Engineer: The target is a SnoaL-like domain-containing protein from Bacteroidota: MSPKELLIQFYESDIVNNLDLVEQFYHKDCELHWNSSKDFKILKYKDILDFFKNINNSYVSLRYEVSHLLEEGSYVTSRHTVYARTIENDDEETPLAHYISIWEVKDNKLYRGYQMSQLTNDKAIQSNSFSEIKV

The starting binder is a nanobody, with each chain numbered sequentially: QVQLQESGGGLVQPGGSLRLSCAASGFMSRLDPMSWVRQAPGEGREWVSSIFEEFDFTYYADSVKGRFTIARDNVKNTLYLLMDSLKSDDTAVYYCARGPFRSLDSDSWGQGTQVTVSS

The two are predicted to dock like this:
């Protein structure tokens, strides 16, 4: 399976509602290096489990709206927006953040992630190229 | 294990304001949602508000929208609930909780702080 195909399967998965999928997609020795609007953090396998547990308890679903998905060797780069539906209002999607993520794939699993994210707001949704590519 | 301590409750007149605080020890992650839950005399617990700090998501029960504001100070490791335009229906013990959004399944609850709204 190519790195691009793995990431598409992950984005199309229902990991929010099936935490067993973390083992399917994430290498046990993974690290996600995440620079967000808030801070820098490194998440290891157990931190990834905890993160999706918190997402599961907060959101009904996640949807990845990908603008670019580029592969080279064992690396895949994804430029996307993540949308969520909350338990309180599951008939509306709420944008969480815009992302650029670089993943190194090892043993058909996400092994080393390097990502930046920018939180969304009304202006960012209305005046950025992420919105121009999709709805 | 995280310990939570609420404070800032008290007696206030209708239309008044209070700020509740929840001091936390031992947790620092913006990836952990935090919530305020309240319990009126003779009633079950009612979810009031939650914050998922990493995503700047704040949510409010319909009964408090526009009147209450949840906020988190990560330097002080403290959660706040700013309550404006208080009504008698807001009389309750207010609890903060770490972990699952809107869940009563949290492993970290405070002792609660009493808010009483009466003329």
């Amino acid at each position: 399976m190519s790195p691009k195909e793995l990431l598409i399967q992950f984005y199309e998965s229902d990991i929010v509602n099936n935490l067993d999928l973390v083992e399917q997609f994430y290498h046990k020795d993974c690290e996600l290096h995440w620079n967000s609007s808030k801070d820098f953090k490194i998440l290891k396998y157990k931190d990834i489990l905890d993160f999706f547990k918190n997402i599961n308890n907060s959101y009904v679903s996640l949807r990845y709206e990908v603008s670019h998905l580029l592969e080279e060797g064992s690396y895949v780069t994804s430029r996307h927006t993540v949308y969520a539906r909350t338990i309180e209002n599951d008939d509306e999607e709420t944008p969480l953040a815009h992302y650029i993520s670089i993943w190194e794939v090892k043993d058909n699993k996400l092994y080393r992630g390097y990502q930046m994210s920018q939180l969304t707001n009304d202006k960012a949704i209305q005046s950025n190229s992420f919105s121009e590519i999709k709805v | 294990q995280v310990q939570l301590q609420e404070s800032g409750g008290g007696l206030v007149q209708p239309g008044g304001s209070l700020r509740l605080s929840c001091a936390a020890s031992g947790f620092m992650s913006r990836l952990d949602p935090m919530s305020w839950v309240r319990q009126a005399p003779g009633e079950g617990r009612e979810w009031v508000s939650s914050i998922f700090e990493e995503f700047d998501f704040t949510y409010y029960a319909d009964s408090v929208k526009g009147r209450f504001t949840i906020a988190r100070d990560n330097v002080k490791n403290t959660l706040y609930l700013l309550m404006d335009s208080l009504k008698s229906d807001d009389t309750a013990v207010y609890y903060c909780a770490r972990g699952p959004f809107r869940s009563l399944d949290s492993d970290s609850w405070g002792q609660g702080t009493q808010v009483t709204v009466s003329s």

Where do they meet?

Analyst: The site spans a target helix around Phe51 to Ser58, strand residues including Trp34, Lys41 and Leu96, and nearby loops. The structures are modeled, so every effect on binding is a prediction, not a measurement.

Engineer: Tell me whether Glu54→Phe + Phe55→Glu in the binder's CDR2 leaves predicted binding better or worse.

Analyst: Far worse. Originally, Glu54 hydrogen-bonds to target Ser36 and pairs with Lys41, while binder Phe55 rests against target Phe51 and Leu96. The variant cannot be placed reliably. Exchanging charge and ring probably mismatches both surfaces.

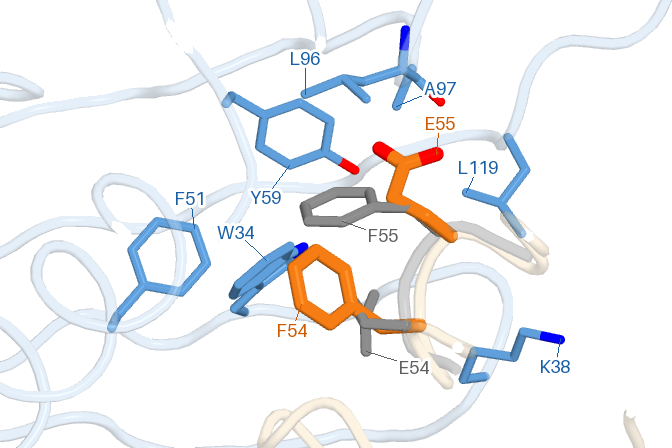
Glu54→Phe + Phe55→Glu near target Trp34, Phe51 and Leu96, with old side chains gray, new ones orange and target residues blue. These views use one predicted model apiece and draw its polar contacts as dashes; the text follows the consensus of the predictions, so the two can differ.

Engineer: Is Phe52→Pro + Pro100→Asn predicted to bind less well?

Analyst: Yes, it is predicted to bind much less well. In CDR2, Phe52 covers target Asn54, Ile55, Ser58 and Tyr59; in CDR3, Pro100 meets target Asn57. No dependable pose emerges afterward. Losing the broad aromatic surface may matter, but the swaps are not separated.

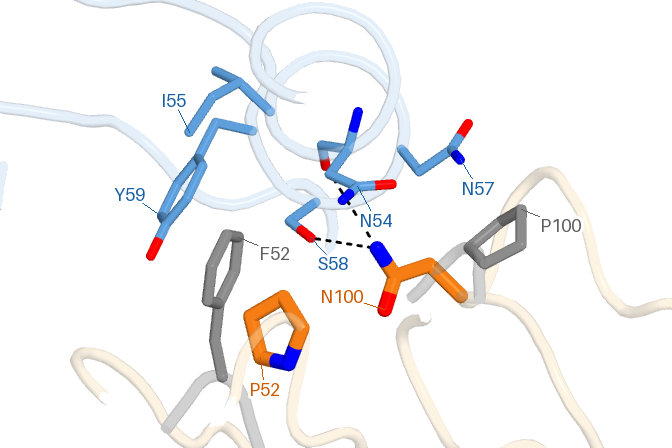
Phe52→Pro + Pro100→Asn near target Asn54, Ile55, Asn57 and Tyr59.

Engineer: Classify Ser103→Tyr in CDR3 by its predicted effect on affinity.

Analyst: Neutral. Neither residue keeps steady contact with the target, so the ring apparently has nothing to engage. The starting design remains the parent sequence.

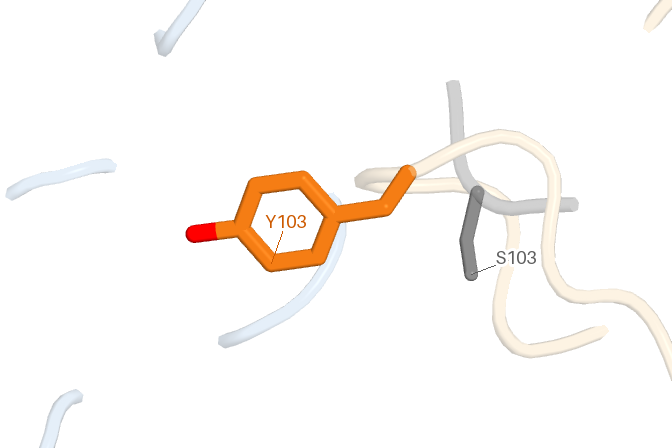
Ser103→Tyr, with no target residue close enough to draw.

Engineer: Does Arg30→Ser in CDR1 leave modeled binding better or worse?

Analyst: Far better, and this becomes the parent sequence. Arginine forms a salt bridge with target Asp39; serine instead hydrogen-bonds to target Asp39 and Lys41, still touching Lys38. Elsewhere, binder framework Lys65 gains a salt bridge with target Glu88. A long positive side chain may fit poorly beside those target lysines.

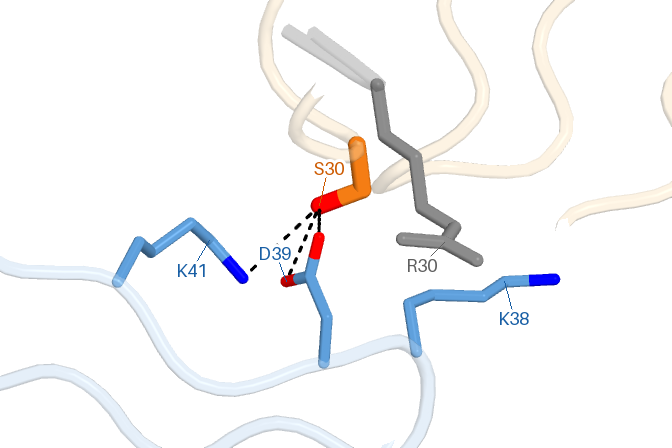
Arg30→Ser beside target Lys38, Asp39 and Lys41.

Engineer: Would one expect Phe57→Thr + Phe101→Pro to bind less well than that parent sequence?

Analyst: No, better binding is expected, and both carry forward. In CDR2, Phe57 lies against target Ser58, Tyr59 and Thr86; threonine keeps contact with that tyrosine and adds a hydrogen bond to it. In CDR3, Phe101 presses on target Asn57 and Ser58, which proline only grazes. Binder Ser30 loses its bonds to target Asp39. The new hydroxyl may help, though either swap could be responsible.

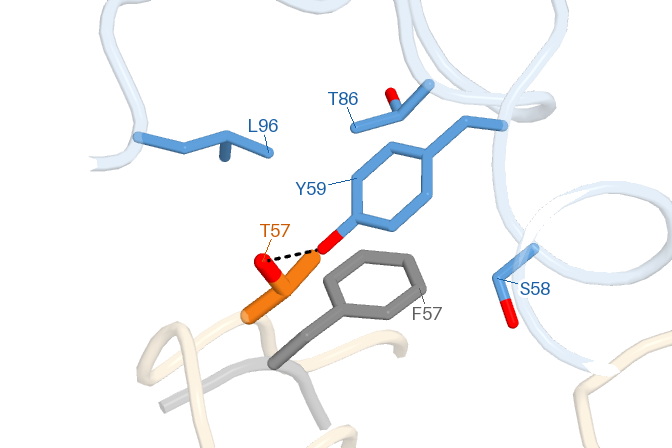
Phe57→Thr near target Ser58, Tyr59 and Thr86.

Engineer: How would you classify Pro100→Gly?

Analyst: Affinity-enhancing in the prediction, so it stays. Glycine hardly reaches target Asn57, which proline contacts, but the backbone of binder Arg102 gains a hydrogen bond there. Binder Tyr59 also bonds to the backbone of target Ile87. Added flexibility plausibly lets CDR3 settle differently.

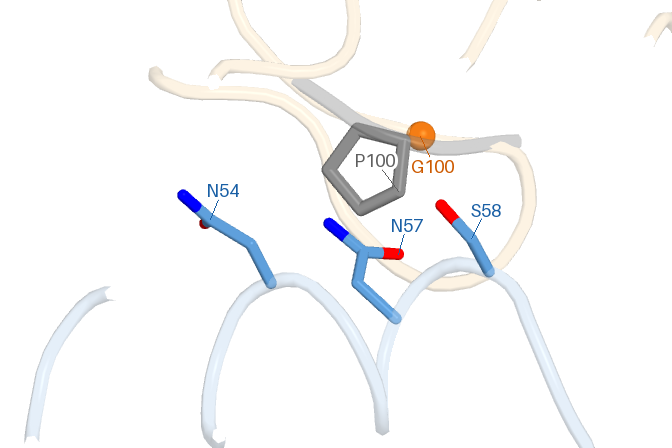
Pro100→Gly near target Asn54, Asn57 and Ser58.

Engineer: Tell me whether Ser103→Tyr on this parent sequence makes predicted binding better or worse.

Analyst: Better, and it is kept. Serine's backbone now bonds to target Asn57. Tyrosine retains that bond, lies against target Lys53 and Asn57, and hydrogen-bonds to the lysine's backbone. The swaps kept since the earlier round seem to have brought this position within reach of the helix.

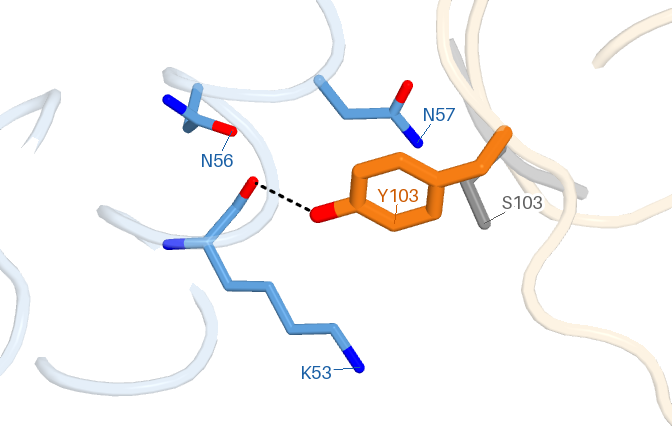
Ser103→Tyr beside target Lys53, Asn56 and Asn57.

Engineer: Is Ser29→Leu + Arg102→Asn expected to bind less well?

Analyst: Yes, a large loss is expected. Binder position 29 has no lasting contact either way. Arg102 bonds to the backbone of target Asn56 and Tyr59 and touches Asn57 and Ile87; asparagine holds none of these. Its shorter reach is the likelier cause, though leucine may contribute.

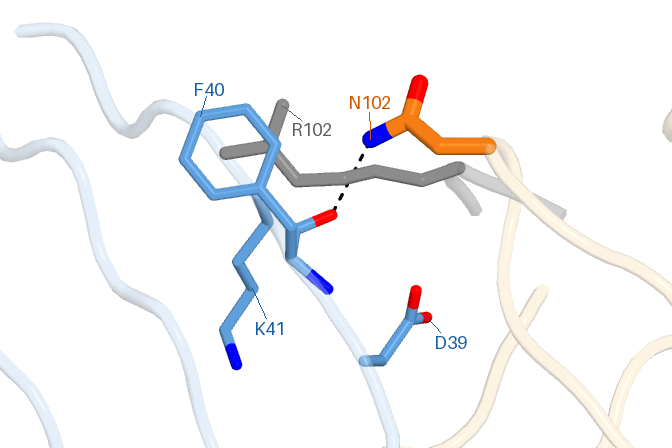
Arg102→Asn, with the old binder overlaid on the new pose, near target Asp39, Phe40 and Lys41.

Engineer: Classify Glu53→Asp in CDR2.

Analyst: Predicted neutral, so the parent sequence keeps glutamate. Both acids make a salt bridge and a backbone hydrogen bond with target Lys38, suggesting that this pairing tolerates either length.

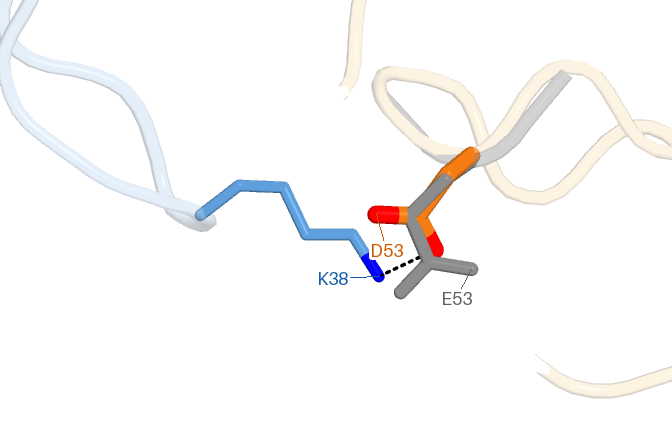
Glu53→Asp beside target Lys38.

Engineer: Is modeled binding better or worse with Asp32→Ile in CDR1?

Analyst: Far worse. Aspartate hydrogen-bonds to target Asn54. Isoleucine touches target Phe51, Asn54 and Ile55 but cannot make that bond, and binder Leu31 loses its backbone bond to the same asparagine. Extra nonpolar contact apparently cannot replace this polar arrangement.

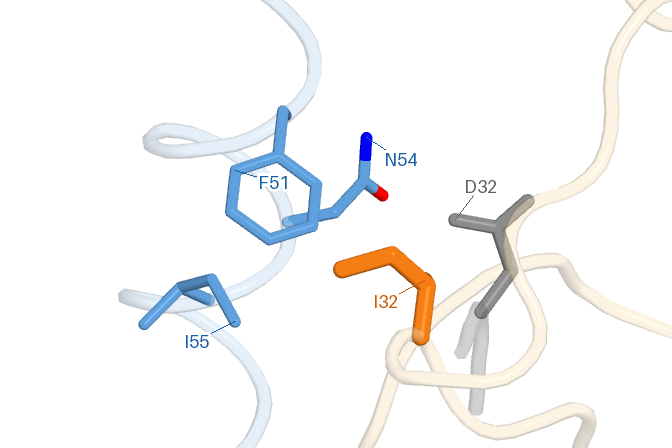
Asp32→Ile near target Phe51, Asn54 and Ile55.

Engineer: Would one expect Tyr103→Asn to bind less well?

Analyst: Yes, predicted binding is weaker. The backbone bond to target Asn57 survives, but the ring's packing and the bond to target Lys53 disappear. Asparagine is probably too short to substitute.

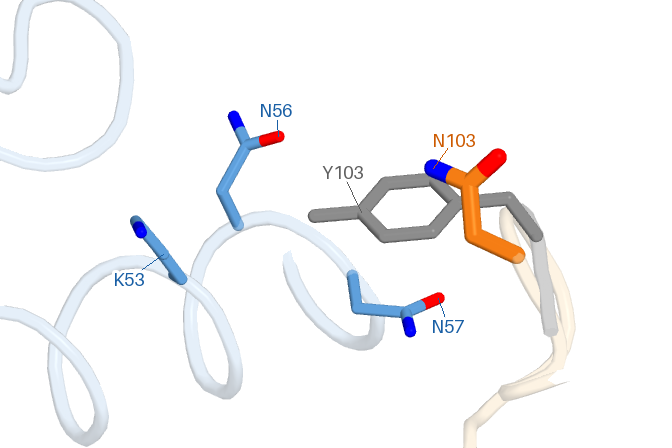
Tyr103→Asn beside target Lys53, Asn56 and Asn57.

Engineer: Classify Ser30→Thr + Thr57→Ile.

Analyst: Affinity-reducing, as modeled. Either residue at binder position 30 only brushes the target. Isoleucine contacts target Tyr59 and Thr86 but lacks threonine's hydrogen bond to that tyrosine. This suggests the hydroxyl matters, although the round does not isolate it.

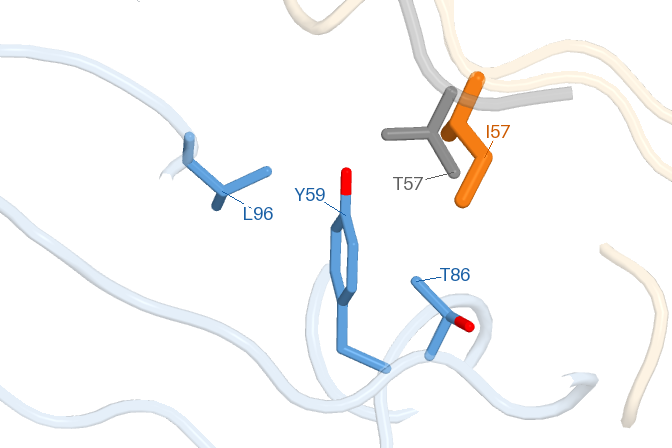
Thr57→Ile near target Tyr59, Thr86 and Leu96.

Engineer: Tell me whether Arg102→Ile + Tyr103→Asp leaves predicted binding better or worse.

Analyst: Worse. Both positions keep their backbone bonds to target Asn57, and isoleucine still meets target Asn57 and Ile87. However, the side-chain bonds to the target backbone at Lys53, Asn56 and Tyr59 vanish along with the ring's packing, which plausibly explains the decline.

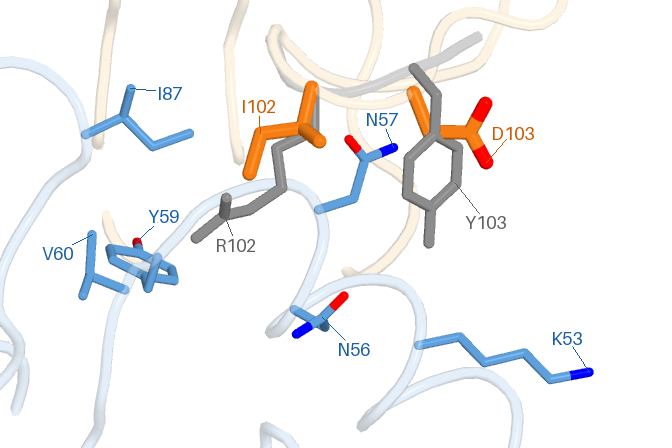
Arg102→Ile + Tyr103→Asp near target Lys53, Asn56, Asn57, Tyr59 and Ile87.

Engineer: Is Glu54→Val + Tyr103→Leu expected to bind less well than the parent sequence?

Analyst: Yes, predicted binding is far weaker. Valine still touches target Trp34 but gives up glutamate's hydrogen bond to Ser36 and salt bridge with Lys41. Leucine retains only the backbone bond to target Asn57. Both swaps remove polar interactions, so they may share the cost.

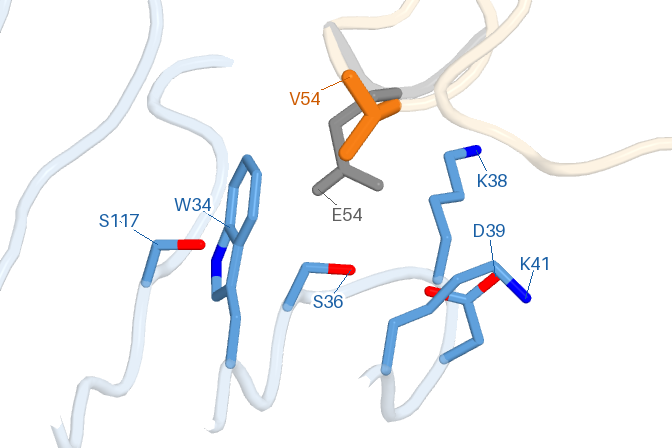
Glu54→Val near target Trp34, Ser36, Lys38 and Lys41.

Engineer: Classify Phe55→Met.

Analyst: Strongly affinity-reducing in the prediction. Phenylalanine sits among target Trp34, Tyr59, Leu96 and Ala97. Methionine instead meets target Thr86, Thr94 and Leu96, and the binder shifts, its Leu31 leaving target Lys41 and Leu43. A flexible chain seemingly cannot hold the position as the rigid ring does.

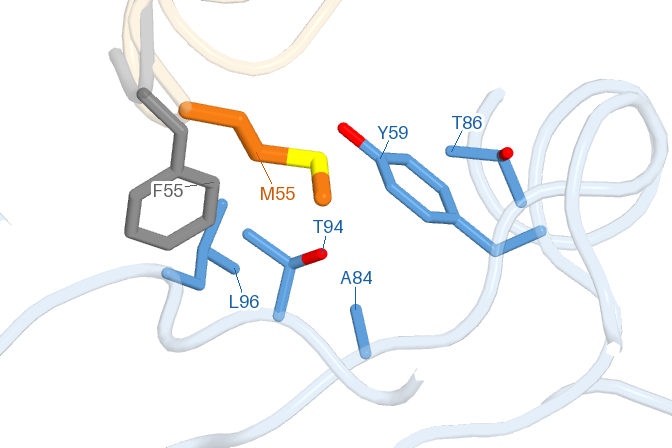
Phe55→Met near target Tyr59, Thr86, Thr94 and Leu96.

Engineer: Which design is best overall?

Analyst: The one carrying Arg30→Ser + Phe57→Thr + Pro100→Gly + Phe101→Pro + Ser103→Tyr. It has a confidently modeled interface and is predicted to bind far better than the start: QVQLQESGGGLVQPGGSLRLSCAASGFMSSLDPMSWVRQAPGEGREWVSSIFEEFDTTYYADSVKGRFTIARDNVKNTLYLLMDSLKSDDTAVYYCARGGPRYLDSDSWGQGTQVTVSS

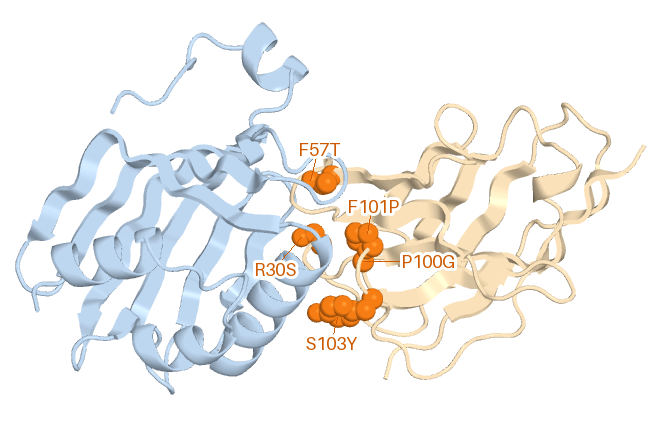
The final complex, with the target pale blue, the binder pale orange and side chains that differ from the start as orange spheres.

Engineer: What does this target want from a binder?

Analyst: In CDR1, the predictions favor a small serine at 30 and Asp32 bonding to target Asn54, with binder Leu31 against target Trp34 and Phe51.

In CDR2, they favor an aromatic ring at 55 and accept either acid at 53 facing target Lys38. Paired swaps also point, less directly, to Phe52 on the helix, Glu54 facing target Ser36 and Lys41, and a hydroxyl at binder 57 for target Tyr59.

In CDR3, they favor Gly100 alongside Pro101, followed by long side chains that bond to the target backbone: probably Arg102, and Tyr103 once the loop is within reach.

They argue against arginine at 30, replacing the ring at 55, and trading hydrogen-bonding side chains for purely nonpolar ones.